# Nanobody variants against an archaeal FeoA family protein

The starting design was a 123-residue nanobody (VHH) set against the strands and neighbouring loops of a FeoA family protein from Archaea. All structures and outcomes described here were computed, and none was measured by experiment.

Target sequence: MRRLHELKPGTKAIVLDVEGNTTLKRKLLGMGLTRGAEVRIVRNAPLKDPMEIEVRRYRLTLRKAEAEKVIVEVRE

Starting nanobody: EVQLVESGGGLVQPGGSLTLSCAASGFTVSTNRMAWYRQAPGKKRELVAYIARDGWTYYMDSVKGRFTISRDNAKNSVYLQMNSLRAEDTAVYYCAKVELIRSGDRLNARTYWGQGTLVTVSS

This is the structural model for those sequences.
Amino acid sequence: MRRLHELKPGTKAIVLDVEGNTTLKRKLLGMGLTRGAEVRIVRNAPLKDPMEIEVRRYRLTLRKAEAEKVIVEVRE
Amino acid sequence: EVQLVESGGGLVQPGGSLTLSCAASGFTVSTNRMAWYRQAPGKKRELVAYIARDGWTYYMDSVKGRFTISRDNAKNSVYLQMNSLRAEDTAVYYCAKVELIRSGDRLNARTYWGQGTLVTVSS
């Protein structure tokens, strides 16, 4: 298992867990980053912050601090 | 010291069943993130089944409806019930404990692995 921000563009993964305080968890859940959700890394900014991901066929932008709280398993 | 010891692997015919066991020591399985991974020859280790601290479970698509992960507090053990086995299920199966470790403001994942148990599905 790895954290979401560690993944390279093009990588697919399954969300297994989300950590953080209640406010952060509520934000990530509202964006569709729920347990069992499939995500794909679209791109990273040059400094790897922010990153763009695809969830349920729409794209989201996450800060590194947010992506660090999402635990995933890589799918190939 | 965290230790995971898998057992229950063996040779089975297609369509058969096996129950894998993982005896844990150094922690309590019922309140921890546990998983079964497998690695077939020439392939990367892949997640088969996961159980979260609160009991939520996840299965890879190819095993859904055939495999069940569970845990037993009394025996401090994790199980993988494997039914309707297929040749593609042939692999070394690993029990894993996933721990989230805070290092300053960062959250890291650490995985503890057992030694593995071989499952061979063949005629």

Numbering runs sequentially along each chain and follows no antibody scheme. All mutations were in the binder.

In CDR2, Tyr50 lay against target Met1 and Leu16, Trp56 against target Arg35 and Gly36, and Tyr58 against target Ile14 and Leu16, while Asp54 paired with target Arg35. Arg33 of CDR1 formed salt bridges with target Asp17 and Glu19. From the framework, Tyr37 hydrogen-bonded to target Glu73, Leu47 covered target Leu16 and Glu73, and Asp61 paired with target Arg75. CDR3 reached across target Met1, Arg3, Glu19, Glu68, Lys69 and Ile71.

Each variant was made from, and compared with, the best design up to that point, called the template.

## The target's N-terminus and strand face

Once p.Ala109Glu was made in CDR3, the predicted interaction with the target was severely undermined. Ala109 had only grazed target Met1, and the variant could not be placed reliably on the target. The site may tolerate a charge poorly, though there were no dependable new contacts to confirm this.

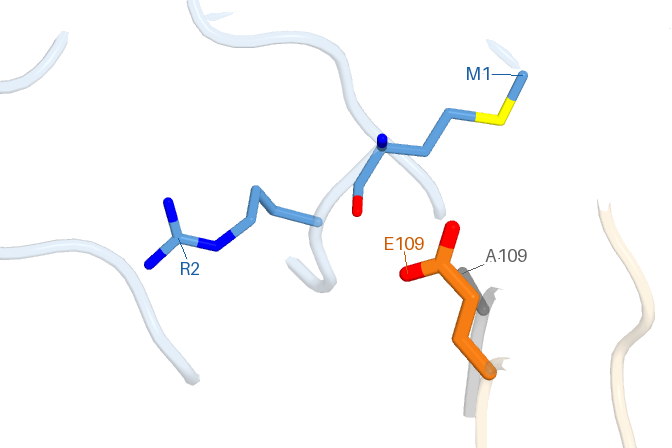
The p.Ala109Glu site with target Met1 and Arg2, showing the old side chain in gray, the new one in orange and target residues in blue. In every panel, a dashed line is a polar contact in that particular model; the description keeps to bonds found in a majority of the models.

The variant carrying p.Arg33Asn and p.Tyr58Gly fell far short of the template in predicted binding. No trustworthy pose emerged. Short, neutral asparagine could not reproduce the salt bridges to target Asp17 and Glu19, and glycine had no side chain to cover target Ile14 and Leu16. Either loss, or both, could have been responsible.

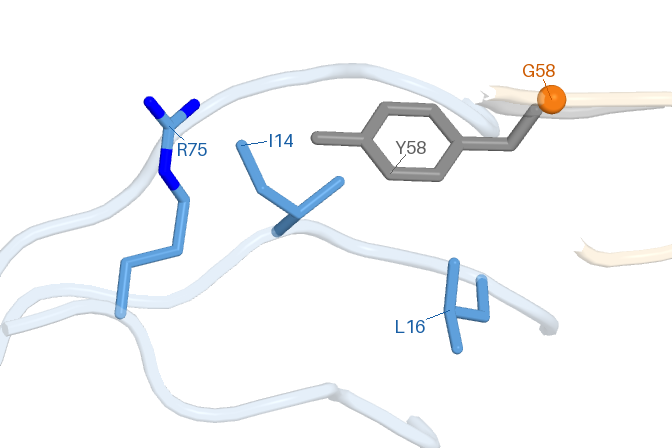
The p.Tyr58Gly site with target Ile14, Leu16 and Arg75, the variant superimposed on the template's pose.

The p.Ala109Leu mutation strengthened predicted binding. Where alanine had scarcely reached target Met1, leucine nestled against target Met1, Arg2, Arg3 and Ile71. Binder Tyr50 also gained a hydrogen bond to target Asp17, and binder Arg102 no longer sat near the like charge of target Lys69. A medium-sized hydrophobic side chain probably filled space that alanine had left empty. This variant became the template.

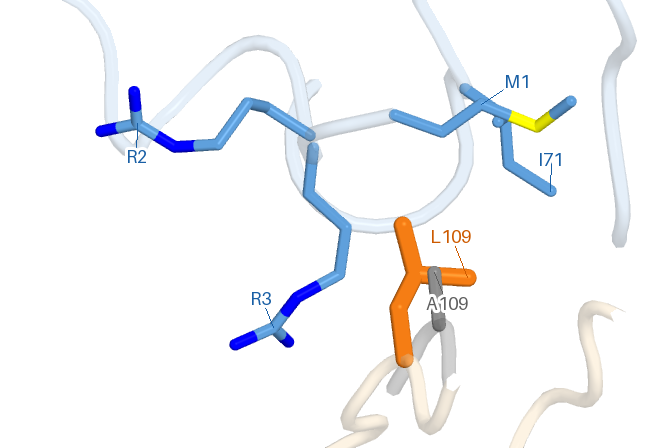
The p.Ala109Leu site among target Met1, Arg2, Arg3 and Ile71.

With p.Tyr50Met and p.Val98Pro together, the modelled interaction suffered. Met50 still lay against target Met1 and Leu16 but lacked tyrosine's hydrogen bond to target Asp17, while Pro98 kept valine's contact with target Met1. Some packing appeared elsewhere, but binder Tyr37 lost its hydrogen bond to target Glu73, and binder Leu47 and Tyr58 left target Leu16 and Ile14, respectively. The missing hydroxyl and proline's constraint on the CDR3 backbone were both plausible causes.

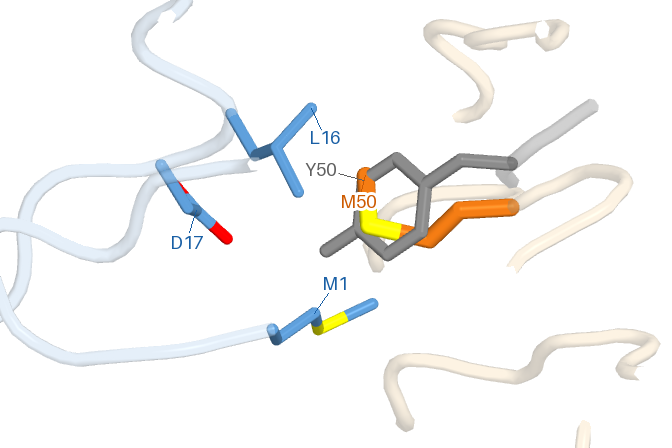
The p.Tyr50Met site with target Met1, Leu16 and Asp17.

## CDR1 and CDR2 around target Asp17 and Arg35

The prediction for p.Arg33Lys with p.Trp56Tyr was essentially unaltered binding. Like arginine, Lys33 bridged to target Asp17 and Glu19 and rested on target Ile71. Tyr56 kept tryptophan's contact with target Arg35 but not those with target Leu16 and Gly36. Binder Arg53 gained a salt bridge to target Glu19, perhaps offsetting these losses and others at binder Tyr37 and Leu47. Neither mutation was carried forward.

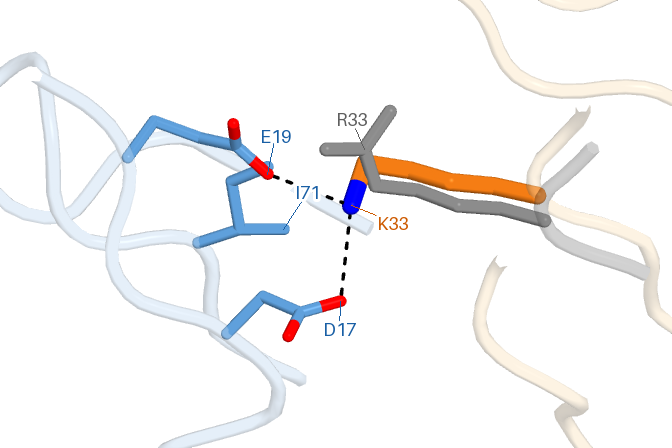
The p.Arg33Lys site with target Asp17, Glu19 and Ile71.

Once p.Arg33His was introduced, the computed interaction was weakened. Histidine only brushed target Asp17 and Glu19, giving up both salt bridges and the contact with target Ile71. Being shorter and mostly uncharged, it probably could not serve this acidic patch as arginine or lysine had.

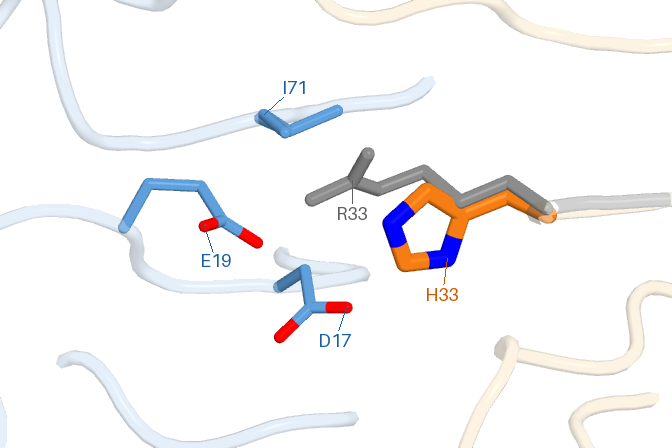
The p.Arg33His site beside target Asp17, Glu19 and Ile71.

The p.Asp54Glu variant underperformed the template in predicted binding. The salt bridge to target Arg35 survived, but the longer side chain brought its carboxylate close to target Asp17. Repulsion between the two acids was a likely cost, suggesting that length mattered here as well as charge.

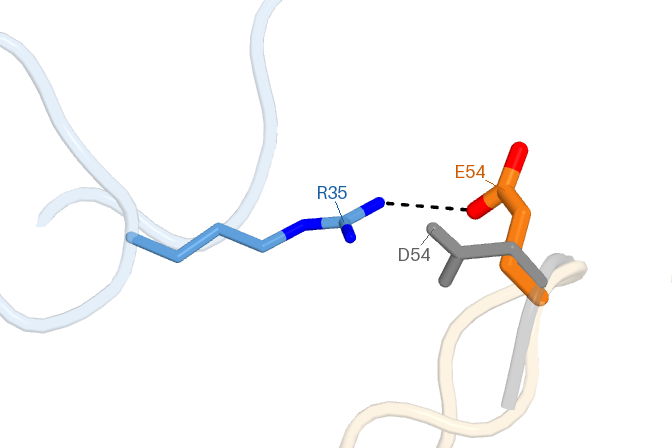
The p.Asp54Glu site with target Arg35.

The p.Tyr50Arg mutation greatly weakened predicted binding. Arginine kept the packing on target Met1 and Leu16, exchanged the hydrogen bond with target Asp17 for a salt bridge, and bonded to the backbone of target Leu16. Binder Tyr37 lost its hydrogen bond to target Glu73, but the contacts did not explain so large a drop. One possibility was the cost of partly burying a charge against hydrophobic residues.

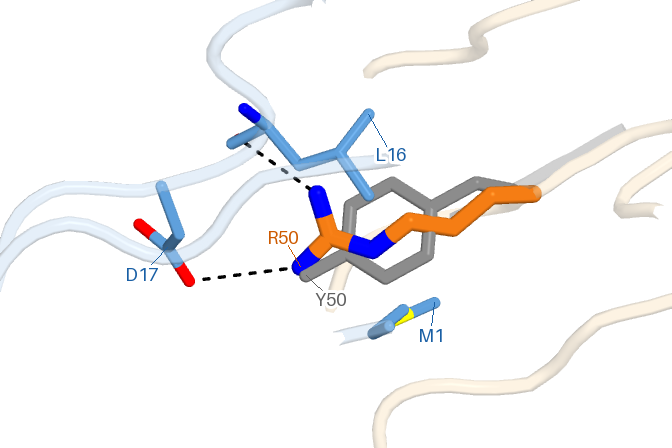
The p.Tyr50Arg site with target Met1, Leu16 and Asp17.

The modelled interaction between the target and the p.Trp56Glu variant suffered. Tryptophan had spread over target Leu16, Arg35 and Gly36, whereas glutamate hardly met target Arg35 despite its opposite charge. Binder Asp54 also lost its salt bridge to that arginine, although binder Tyr58 picked up some of the vacated surface. An aromatic face seemed more useful here than a second acid.

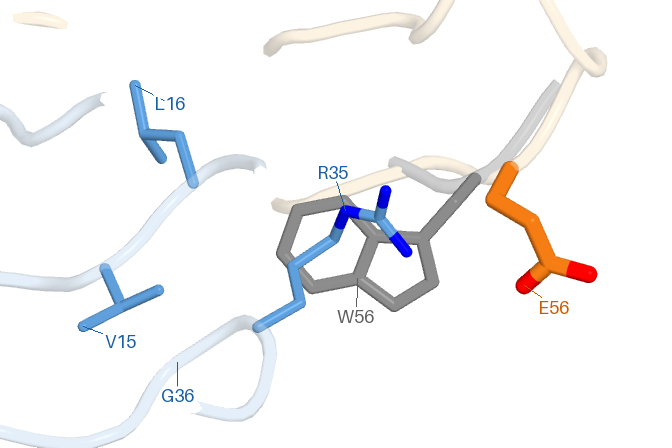
The p.Trp56Glu site with target Val15, Leu16, Arg35 and Gly36.

## CDR3 around target Met1 and Arg3

For p.Asn108Gly, the prediction was improved binding. Asparagine had hydrogen-bonded to target Arg3, and glycine did so through its backbone. Neighbouring binder Leu107 traded its own backbone bond to target Arg3 for packing against that residue and target Glu68, and binder Arg106 no longer sat near the like charge of target Arg3. Glycine's flexibility may have let the loop settle better. The mutation joined the template, even though binder Arg33 lost its salt bridge to target Glu19.

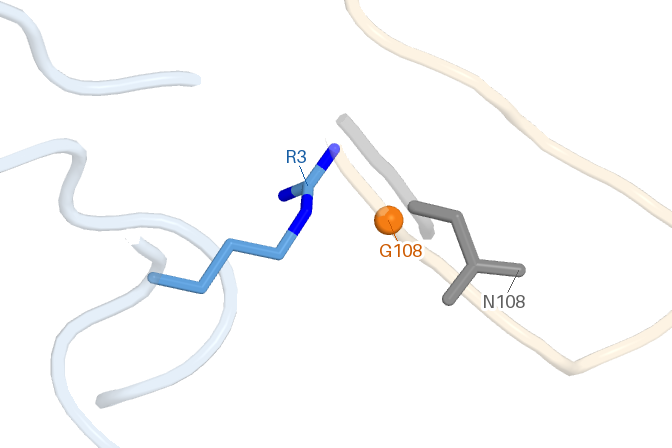
The p.Asn108Gly site with target Arg3.

The variant combining p.Tyr58Leu and p.Gly108Asp was predicted to bind far less well than the template. Leu58 held on to target Leu16 but not target Ile14. Asp108 formed a salt bridge with target Arg3, yet binder Leu107 lost its packing on target Arg3 and Glu68. The new charge pair apparently did not make up for the reduced packing, though the effects of the two mutations could not be separated.

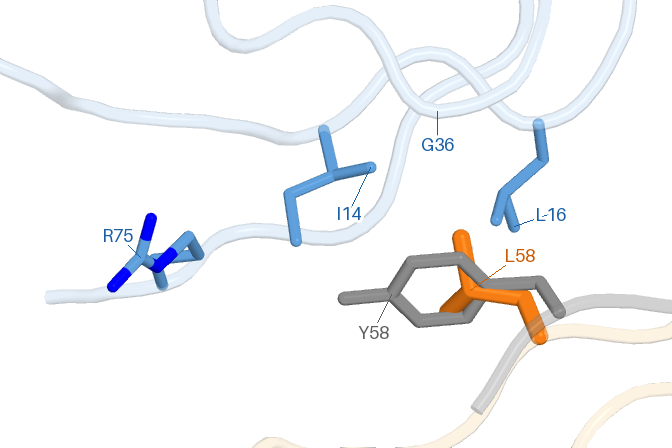
The p.Tyr58Leu site with target Ile14, Leu16, Gly36 and Arg75.

The p.Gly108Lys mutation weakened computed binding. Lysine made only glancing contact with target Arg3 in place of glycine's backbone hydrogen bond. Binder Leu100 and Leu107 stopped packing against target Ile71 and Arg3, respectively, although some polar contacts returned. Lower loop flexibility, or a positive charge near the target arginine, may have been the cause.

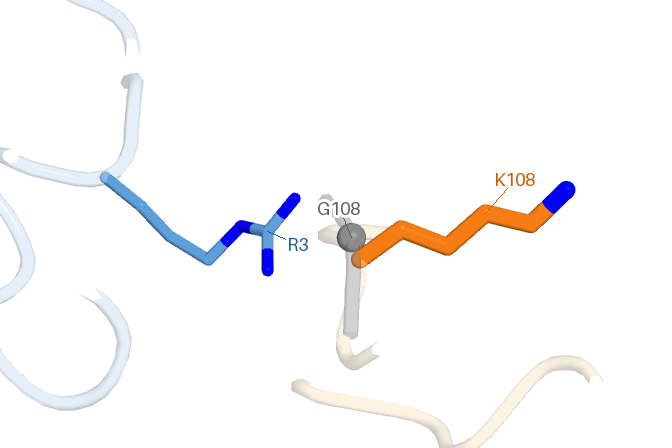
The p.Gly108Lys site beside target Arg3.

Once p.Ile101Gln and p.Thr111Leu were made, the predicted interaction was strengthened. Gln101, like isoleucine, only skimmed target Arg3, and Leu111 just reached target Met1, where threonine had made no lasting contact. Binder Leu109 lost its packing on target Arg3. These contacts did not account for the gain, and neither mutation could be credited alone. Both were carried into the template.

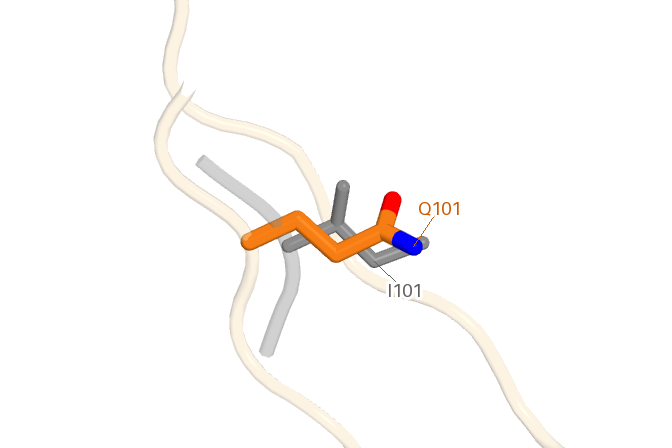
The p.Ile101Gln site, with no target residue near enough to be drawn.

The p.Leu107Phe variant roughly paralleled the template in predicted binding. Phenylalanine lay against target Arg3, Glu68 and Lys69 just as leucine had. The aliphatic stems of these charged residues seemed to accept either hydrophobic group, with no reward for the larger one. Leucine was retained.

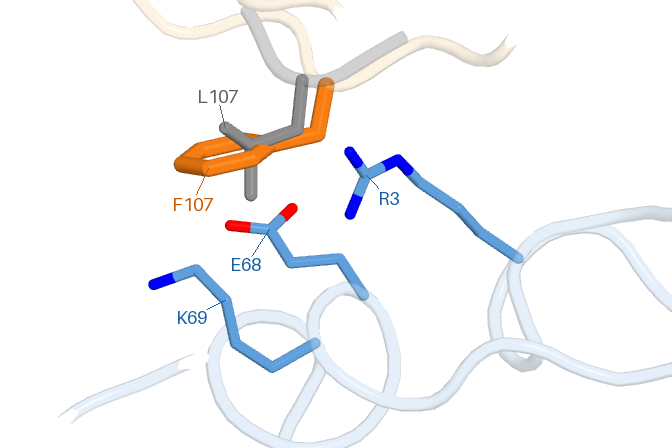
The p.Leu107Phe site with target Arg3, Glu68 and Lys69.

The p.Val98His mutation sharply weakened modelled binding. Histidine still touched target Met1, but binder Tyr50 lost its contact with that methionine, and binder Tyr37 lost both its hydrogen bond and its packing with target Glu73. The larger, more polar ring may have displaced these neighbours, and polar contacts gained elsewhere did not appear to compensate.

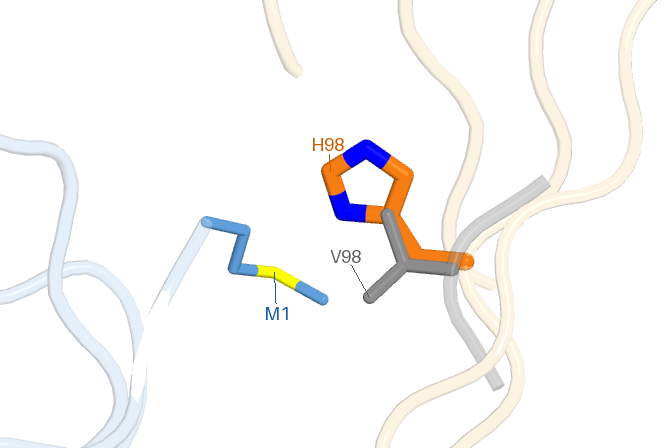
The p.Val98His site with target Met1.

## The CDR2 and CDR3 sides of the interface

The predicted interaction of the variant with p.Asp54Thr and p.Leu107Asp suffered badly. Thr54 could not keep the salt bridge to target Arg35. Asp107 gave up leucine's packing on target Arg3, Glu68 and Lys69, leaving only a faint contact with the arginine. Binder Tyr37 and Leu47 also came away from target Glu73 and Leu16, respectively. Both mutations removed contacts, so either may have contributed.

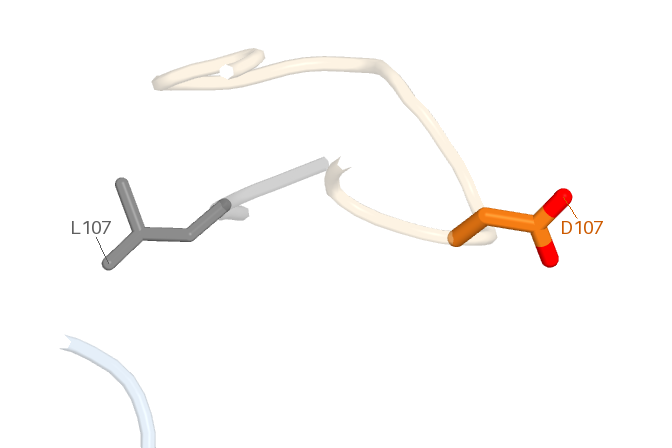
The p.Leu107Asp site, with the template superimposed on the variant's pose and no target residue near enough to be drawn.

The computed result for p.Tyr58Phe was about the same binding as before. The ring stayed on target Ile14 and Leu16 and also reached target Gly36, while binder Met60 gained a contact with target Ile14. This suggested that the ring did the work and the hydroxyl was dispensable. The template kept tyrosine.

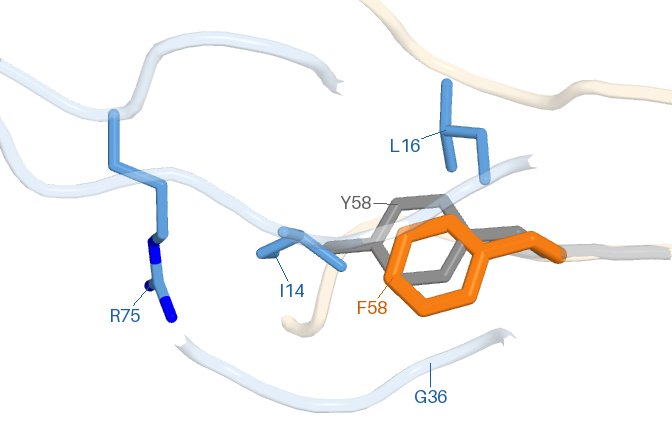
The p.Tyr58Phe site with target Ile14, Leu16, Gly36 and Arg75.

Once p.Leu109Tyr was made, the modelled interaction was heavily undermined. Tyrosine remained against target Met1 and Arg2 and added a hydrogen bond to the methionine's backbone, but it lost leucine's contact with target Ile71. Binder Tyr37 left target Glu73, and binder Tyr50 lost its bond to target Asp17. The ring was probably too bulky for a space that had suited leucine better than alanine.

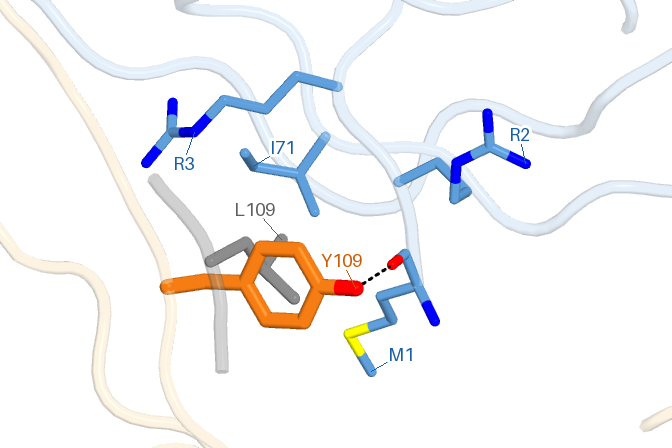
The p.Leu109Tyr site among target Met1, Arg2, Arg3 and Ile71.

The variant with p.Leu107Tyr and p.Leu111Tyr underperformed the template in predicted binding. Tyr107 preserved the packing on target Arg3, Glu68 and Lys69, and Tyr111 turned a marginal contact with target Met1 into a hydrogen bond to its backbone. However, binder Tyr37 lost target Glu73 and binder Leu47 lost target Leu16. Since position 107 had tolerated phenylalanine, bulk at position 111 was a possible cause, but neither tyrosine was tested alone.

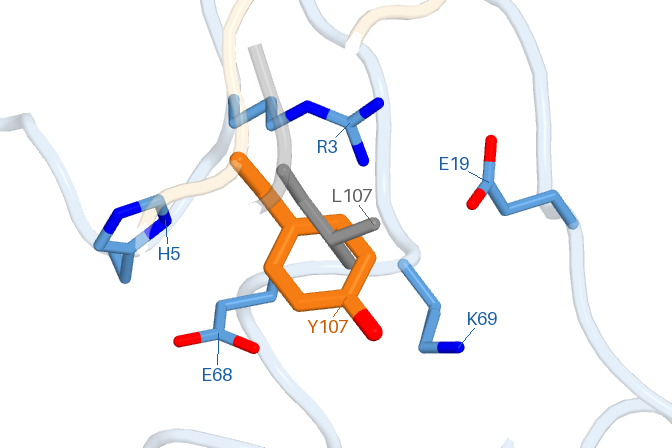
The p.Leu107Tyr site with target Arg3, His5, Glu19, Glu68 and Lys69.

## The whole interface

The best design overall carried p.Ile101Gln, p.Asn108Gly, p.Ala109Leu and p.Thr111Leu. Its predicted binding was far better than that of the starting design, and its interface was modelled with confidence.

Final nanobody: EVQLVESGGGLVQPGGSLTLSCAASGFTVSTNRMAWYRQAPGKKRELVAYIARDGWTYYMDSVKGRFTISRDNAKNSVYLQMNSLRAEDTAVYYCAKVELQRSGDRLGLRLYWGQGTLVTVSS

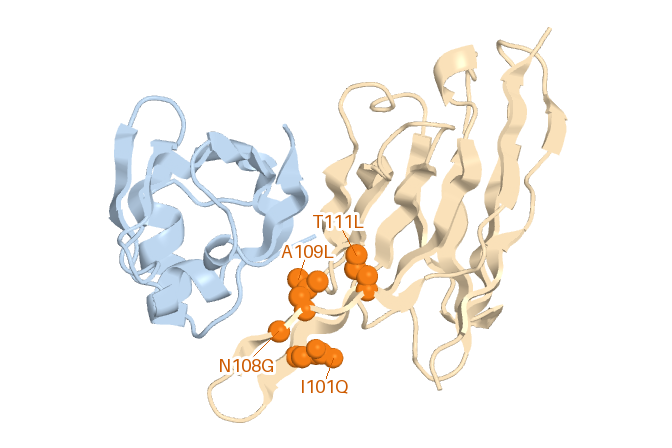
The whole final complex, with the target in pale blue, the binder in pale orange and the side chains that differ from the start as orange spheres.

The predictions favored a binder that covered target Met1, Ile14, Leu16 and Ile71 with closely fitted hydrophobic groups. Near the target's N-terminus, this meant leucine at binder position 109, compact valine at 98, leucine or phenylalanine at 107, and glycine at 108. Binder Gln101 and Leu111 were favored as a pair. In CDR2, the preference was for aromatic rings at 50, 56 and 58. The favored charges were a long, positive side chain at binder position 33, facing target Asp17, and the short aspartate at 54, facing target Arg35.

The predictions disfavored charges at binder packing positions 50, 56 and 109, lysine at 108, and rings at 98 or 109. Every variant that lost both the hydrogen bond and the packing between binder Tyr37 and target Glu73 was predicted to bind less well, so that framework contact appeared worth protecting. An added salt bridge or hydrogen bond was generally a poor trade when it came at the expense of existing packing.